# Nanobody variants against phosphoribosylformylglycinamidine synthase

The target is phosphoribosylformylglycinamidine synthase from Streptosporangiaceae.

Target sequence: MLIQLTMRKAHGLPMPGSPVDGIRIMALLPSRWHKDLTQATGDIVIRVRTDESTTTAQVRAVVTEILTNPEVDNWELVTCRTLLAKNHEEDAAEGGNQ

Starting nanobody, numbered sequentially rather than by an antibody scheme: QVQLVESGGGLVQAGGSLRLSCAASGFTGSPSISGWYRQAPGKQRELVAAILKDGRTVYADFVEGRFTISRGNAKNTVYLQMNSLSVEDTAVYYCATAIKPRGQPPKGYWGQGTQVTVSS

This is the structural model for those sequences.
Amino acid sequence: MLIQLTMRKAHGLPMPGSPVDGIRIMALLPSRWHKDLTQATGDIVIRVRTDESTTTAQVRAVVTEILTNPEVDNWELVTCRTLLAKNHEEDAAEGGNQ
Amino acid sequence: QVQLVESGGGLVQAGGSLRLSCAASGFTGSPSISGWYRQAPGKQRELVAAILKDGRTVYADFVEGRFTISRGNAKNTVYLQMNSLSVEDTAVYYCATAIKPRGQPPKGYWGQGTQVTVSS
């Protein structure tokens, strides 16, 4: 399953993100997931490919836990979207938050 | 002050090779993460390759095995060997690194960039 993660620097912070924050987040993701950092400046966008047993809700939960890490806790998960072909939905049925 | 200097860019024919270097200076301590990014006109800056403190490497999918990142930690230099270049690899390539200054939190830095142009 291909999922796109969009993370944004927490509000009110004047500083742009560190150039390596996207790499830090990728290093904290499960090693079994294939990961591609497709945007590293401004918002951080990571595409992850998981096995078929992993749900979008599970991916969201893992990422939310990772973003409590002090090295990256200035980032918030904005979207967690499945990128499957045809009949696209923005999120899986149980993960629709904002 | 911390300074990152990229070198090795230039004009090359498609199918050719270039080796980029990034020399870091002006700090005490070891880089924890170093990476190469690129930005083509009209596109967002994207990761090409990264090397972590433990030596683990990360490559963007578009690299497709053509590039190799390496580090000489004792030299504070990071390299990107680029082989089998194509026109789609034309971009400004930026070095980025995270360095922990003594008595301070880790901090990230960008280089100024080096142009790579691939002609067909």

Structures and binding outcomes alike are computer predictions from a model of the interface, not measurements.

## The CDR loops and the target helix

Q: What does I33D in CDR1 do to the starting nanobody?

A: Predicted binding is essentially unchanged. I33 rests against V20, I23 and R24 on the target helix. Aspartate gives up V20 and I23 but stays against R24 and forms a salt bridge with it. Elsewhere, binder L52 meets target A27, binder R56 hydrogen-bonds to that residue's backbone, and binder Q44 leaves target Q39. The gains seem to offset the lost packing, and the starting design remains the current lead.

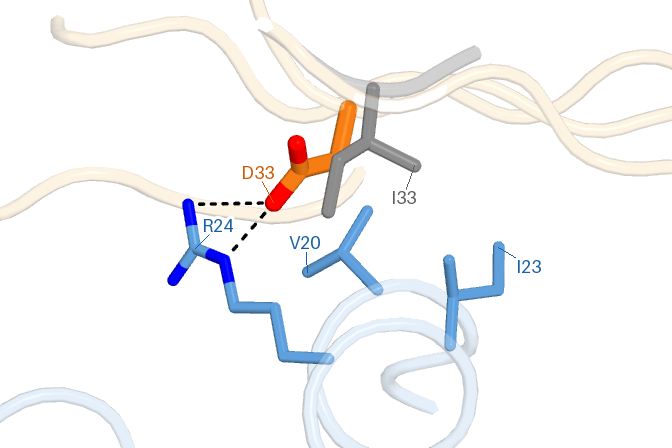
I33D beside target V20, I23 and R24, with the old side chain in gray, the new one in orange and target residues in blue. In every panel, a dashed line is a polar contact in that particular model; the description keeps to bonds found in a majority of the models.

Q: How does I33Q fare at the same position?

A: Predicted binding is greatly reduced, and the mutant cannot be placed reliably on the target. Glutamine has neither isoleucine's hydrophobic surface for target V20 and I23 nor aspartate's charge for R24, so it probably sacrifices the packing without compensation.

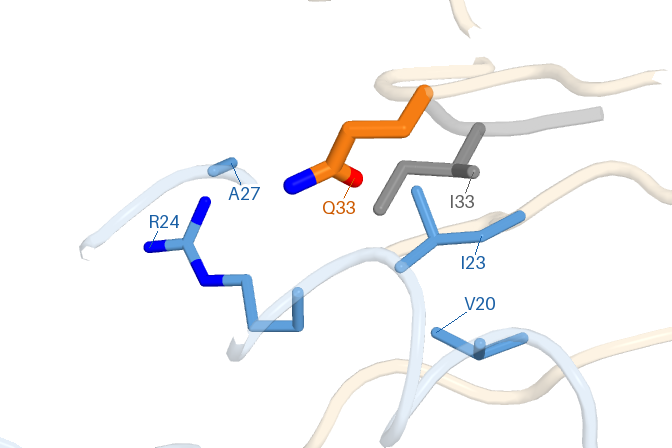
I33Q with target V20, I23, R24 and A27.

Q: What happens with R56M in CDR2?

A: This mutation reduces predicted binding. R56 only grazes target A27, yet with methionine the model finds no trustworthy arrangement of the complex. Arginine's charge or polar tip may matter here, though so light a contact does not explain the loss.

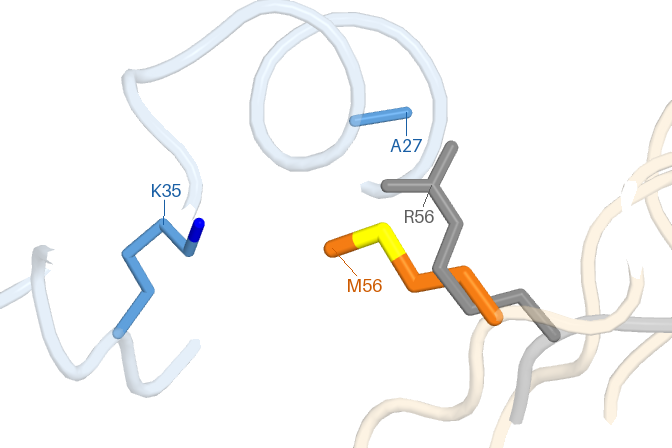
R56M with target A27 and K35.

Q: Does R102P in CDR3 make a difference?

A: Predicted binding stays about the same. Neither arginine nor proline keeps a consistent contact with the target, although binder L52 picks up target A27. Proline removes a charge and restricts the backbone, so its acceptance suggests that the interface asks little of this position. The mutation is not carried forward.

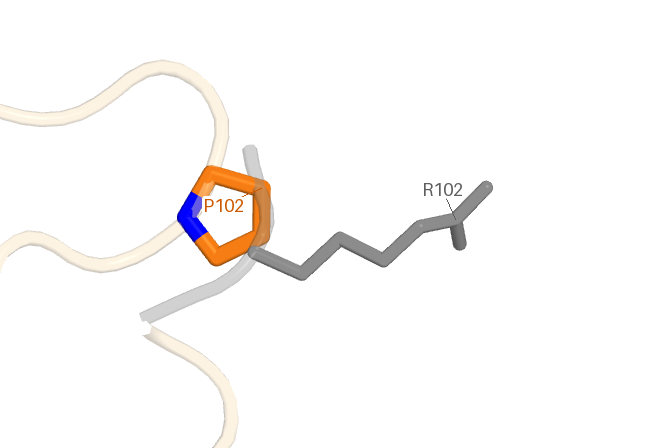
R102P, with no target residue near enough to draw.

Q: What is the effect of S32N in CDR1?

A: Predicted binding is sharply reduced. S32 sits at the edge of the interface, just brushing target R24, and the asparagine mutant has no dependable bound structure. Asparagine's particular hydrogen-bonding or backbone preferences might disturb the loop beside binder I33, but the contacts leave the cause open.

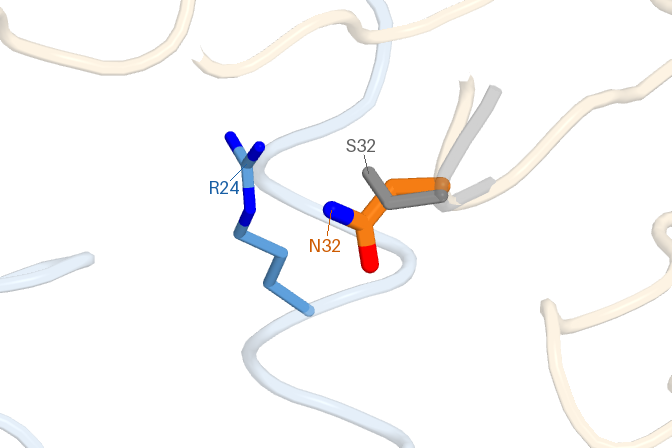
S32N laid onto the earlier design's pose, beside target R24.

Q: Back in CDR2, how does R56Y compare with the current lead?

A: Its predicted binding is greatly reduced. Arginine's faint contact with target A27 gives way to an uncertain placement of the whole nanobody. Tyrosine and methionine differ in shape but both remove a positive charge, which hints that the charge is useful here.

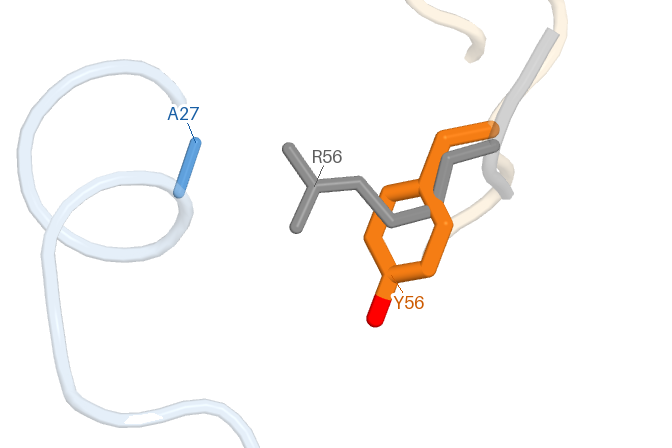
R56Y laid onto the earlier design's pose, beside target A27.

Q: What comes of G108V in CDR3?

A: The result is a large reduction in predicted binding. G108 lightly touches the target loop at S18 and P19, whereas the valine mutant has no convincing docked position. Glycine takes up little room and permits unusual backbone angles, and a branched side chain could interfere on either count.

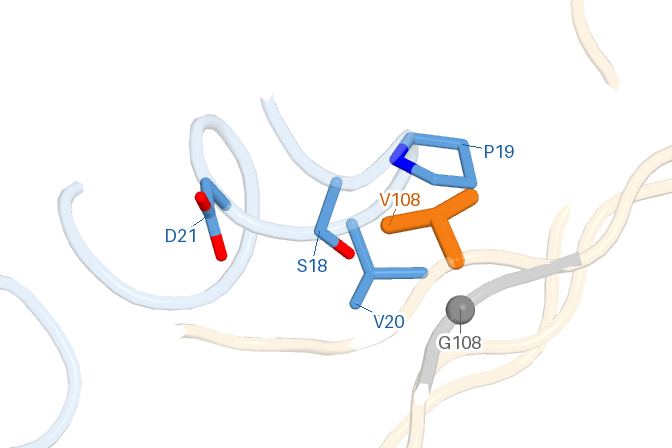
G108V laid onto the earlier design's pose, with target S18, P19, V20 and D21.

Q: And S32G, in CDR1?

A: Predicted binding is about level with the current lead, which stays in place. Serine's glancing contact with target R24 disappears, and glycine makes no lasting contact of its own. The serine hydroxyl therefore looks dispensable, suggesting that S32N suffers from something asparagine introduces.

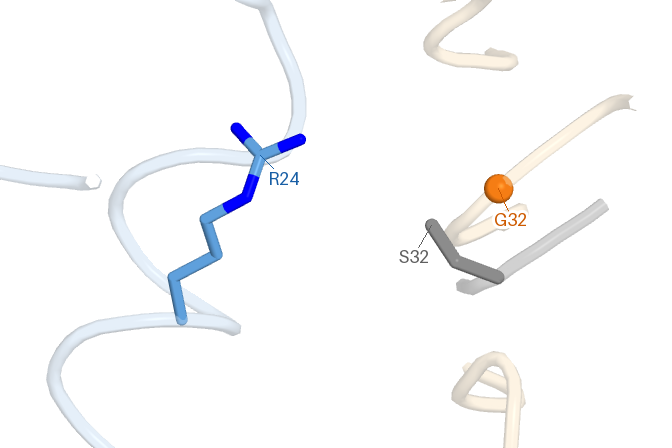
S32G beside target R24.

Q: Where does G108N leave the interface?

A: Predicted binding is reduced. In place of glycine's light touch on target S18 and P19, there is again no reliable complex. Both a polar and a hydrophobic replacement fare poorly, so glycine's small size or flexibility is probably what counts.

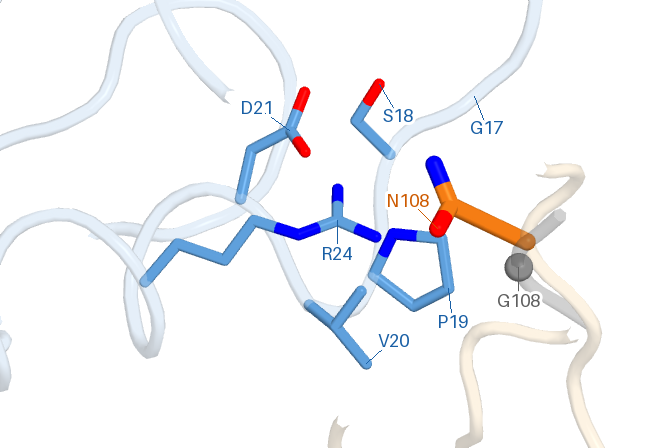
G108N with target G17, S18, P19, V20, D21 and R24.

## The flanks of CDR3

Q: What does the charge reversal K107E do?

A: It improves predicted binding, and this mutant becomes the current lead. Neither lysine nor glutamate holds a contact with the target, and the only gain is binder L52 settling against target A27. A more negative CDR3 may suit the surface around target R24, but no direct contact at position 107 accounts for the result.

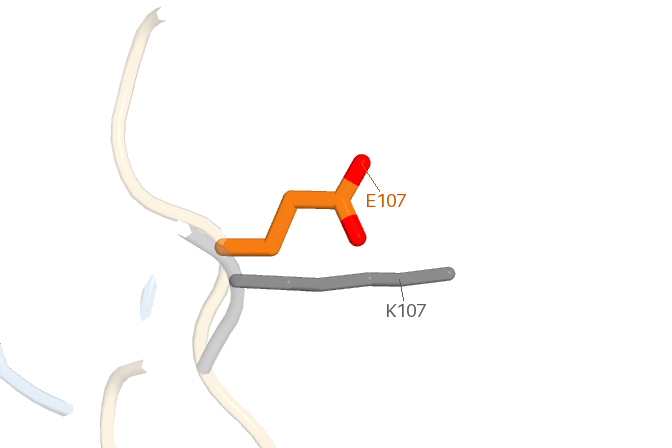
K107E, with no target residue within drawing range.

Q: With K107E in place, what follows from Y109R?

A: Predicted binding is effectively unchanged. Tyrosine and arginine both skim target P19, while binder V58 gains packing against target M26. Since such different side chains behave alike, position 109 appears peripheral. The current lead keeps its tyrosine.

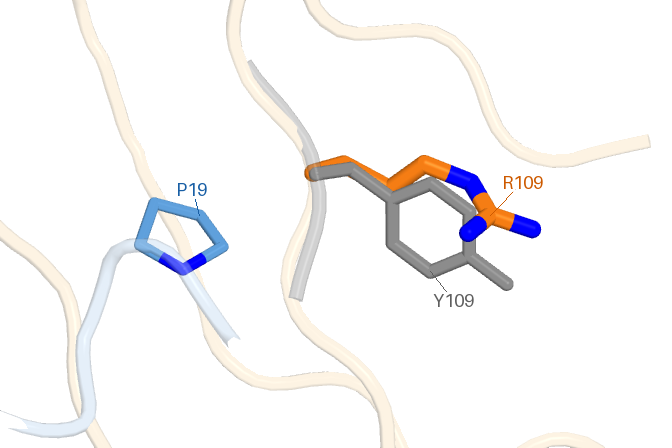
Y109R beside target P19.

Q: How does T97I, near the start of CDR3, turn out?

A: Predicted binding is reduced, so T97 stays. Threonine makes only marginal contact with target V20, and isoleucine does no more despite being more hydrophobic. The contacts do not explain the drop, although threonine's hydroxyl or smaller size might help support the base of the loop.

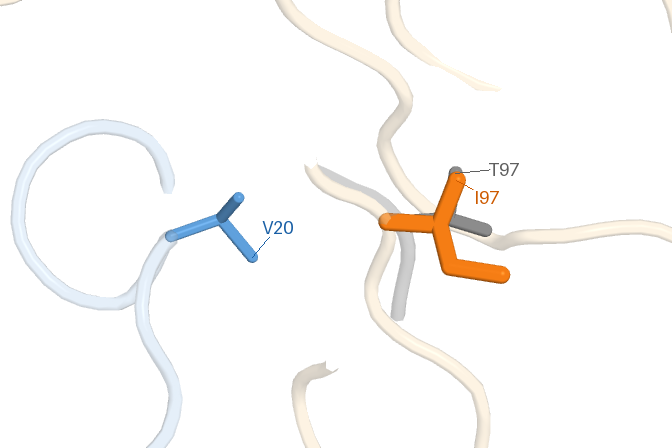
T97I beside target V20.

Q: What about P106E, further along CDR3?

A: Predicted binding is greatly improved, and P106E joins K107E in the current lead. Proline has no stable target contact, whereas glutamate forms a salt bridge with target R24.

The framework also engages more closely. Binder R45 and L47 make backbone-to-backbone hydrogen bonds with target A40 and L37, respectively, and binder E46 rests against target T38. Binder L52 loses its contact with target A27. The new charge pair, perhaps helped by the removal of a rigid proline, may seat the nanobody better along the target strand.

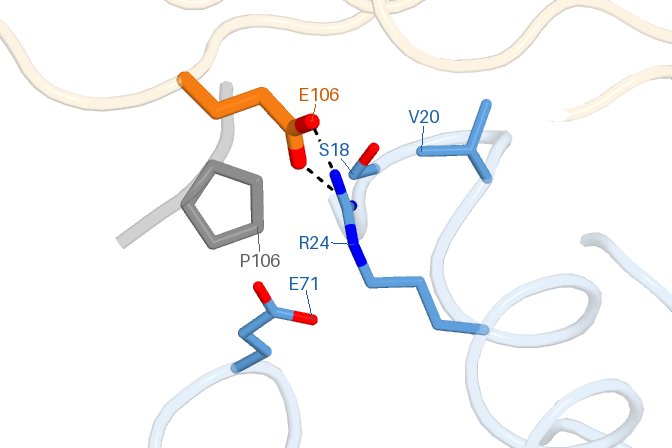
P106E with target S18, V20, R24 and E71.

## CDR2, CDR1 and the rim of the interface

Q: How does R56W in CDR2 behave in this background?

A: The mutant shows reduced predicted binding and is set aside. Tryptophan lies against target M26 and A27, where arginine scarcely reaches A27. However, binder R45 loses both its backbone hydrogen bond to target A40 and its packing on T41, and binder E46 parts from target T38. The bulky ring may win local contact at the framework's expense. It also removes the positive charge, as the other unfavorable replacements here do.

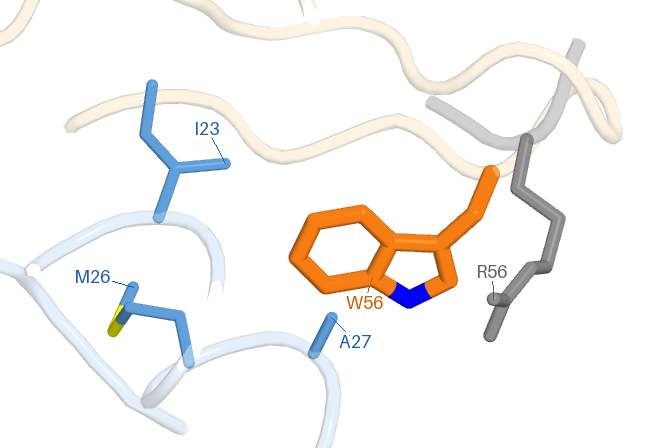
R56W with target I23, M26 and A27.

Q: What does the nearby mutation V58I do?

A: Predicted binding is improved, and V58I is carried into the current lead. Valine only just reaches target M26, while isoleucine fits against both M26 and A27. One extra carbon seems to extend the hydrophobic packing along the helix, and no contacts are lost elsewhere.

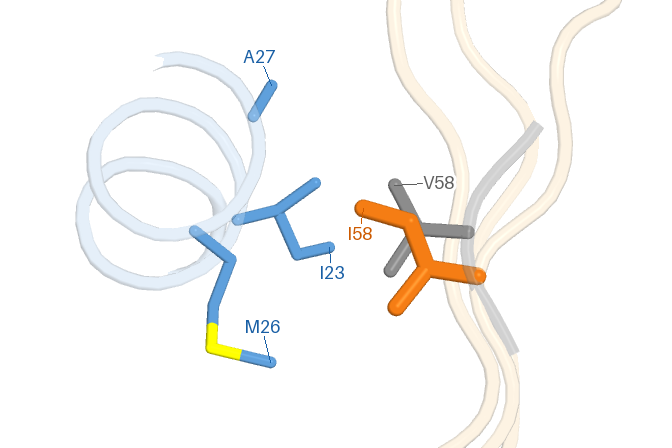
V58I with target I23, M26 and A27.

Q: Does S32E in CDR1 change the prediction?

A: There is no appreciable change in predicted binding, so S32 is retained. In this background, neither serine nor glutamate makes a persistent target contact. Target R24 already pairs with binder E106, and the added acid forms no salt bridge. Its acceptance also argues against size alone explaining S32N, although the backgrounds differ.

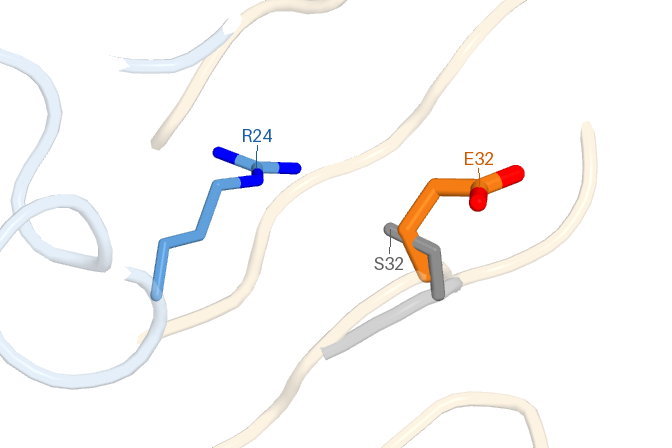
S32E beside target R24.

Q: What is the outcome of Y59R in CDR2?

A: Predicted binding holds roughly steady, and the current lead stands. Tyrosine has a slight contact with target D36. Arginine could in principle pair with that acid, but it settles on no target residue. An opposite charge nearby is probably of little use unless the geometry brings the two together.

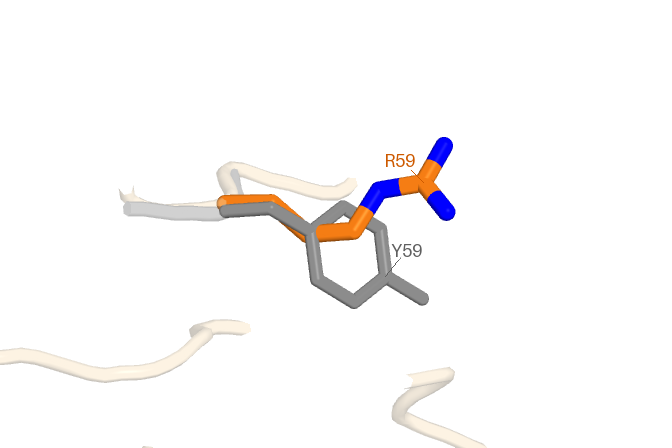
Y59R, with no target residue close enough to show.

## The whole interface

The best design combines V58I+P106E+K107E. Its predicted binding is greatly improved over the start, and its interface is modelled with confidence.

Final sequence: QVQLVESGGGLVQAGGSLRLSCAASGFTGSPSISGWYRQAPGKQRELVAAILKDGRTIYADFVEGRFTISRGNAKNTVYLQMNSLSVEDTAVYYCATAIKPRGQPEEGYWGQGTQVTVSS

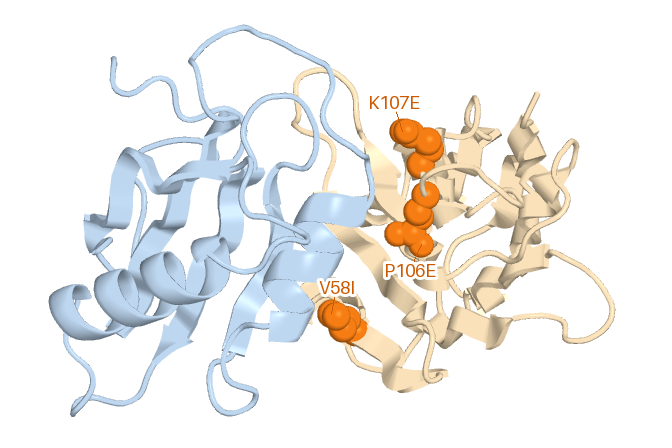
The final complex, with the target in pale blue, the binder in pale orange and the side chains changed by V58I+P106E+K107E as orange spheres.

The predictions favor a binder that covers the target helix with compact hydrophobic side chains. Binder I33 lies across target V20, I23 and R24, while binder L47 and A50 meet I23 and binder A98 meets V20. Further along, binder I58 covers target M26 and A27, with binder L52 also on A27. Binder A96 and the aromatic W110 sit against target P19, whose backbone accepts a hydrogen bond from binder Y37.

They also favor an acidic partner for target R24, supplied by glutamate at binder position 106. Glutamate is preferred to lysine at 107 too, even without a direct contact. The framework carries the rest: binder Q44 through L47 run along target L37 to T41, secured by backbone hydrogen bonds. Binder D61 hydrogen-bonds with target H34 and D36, despite sharing the latter's charge.

On the binder, the predictions argue against glutamine at 33, asparagine at 32, isoleucine at 97, valine or asparagine in place of G108, and methionine or the aromatics tyrosine and tryptophan in place of R56. Several of these positions hardly touch the target, so sparse contact does not make a residue safe to change. Added packing on the helix is favored when the framework keeps its hold along the target strand.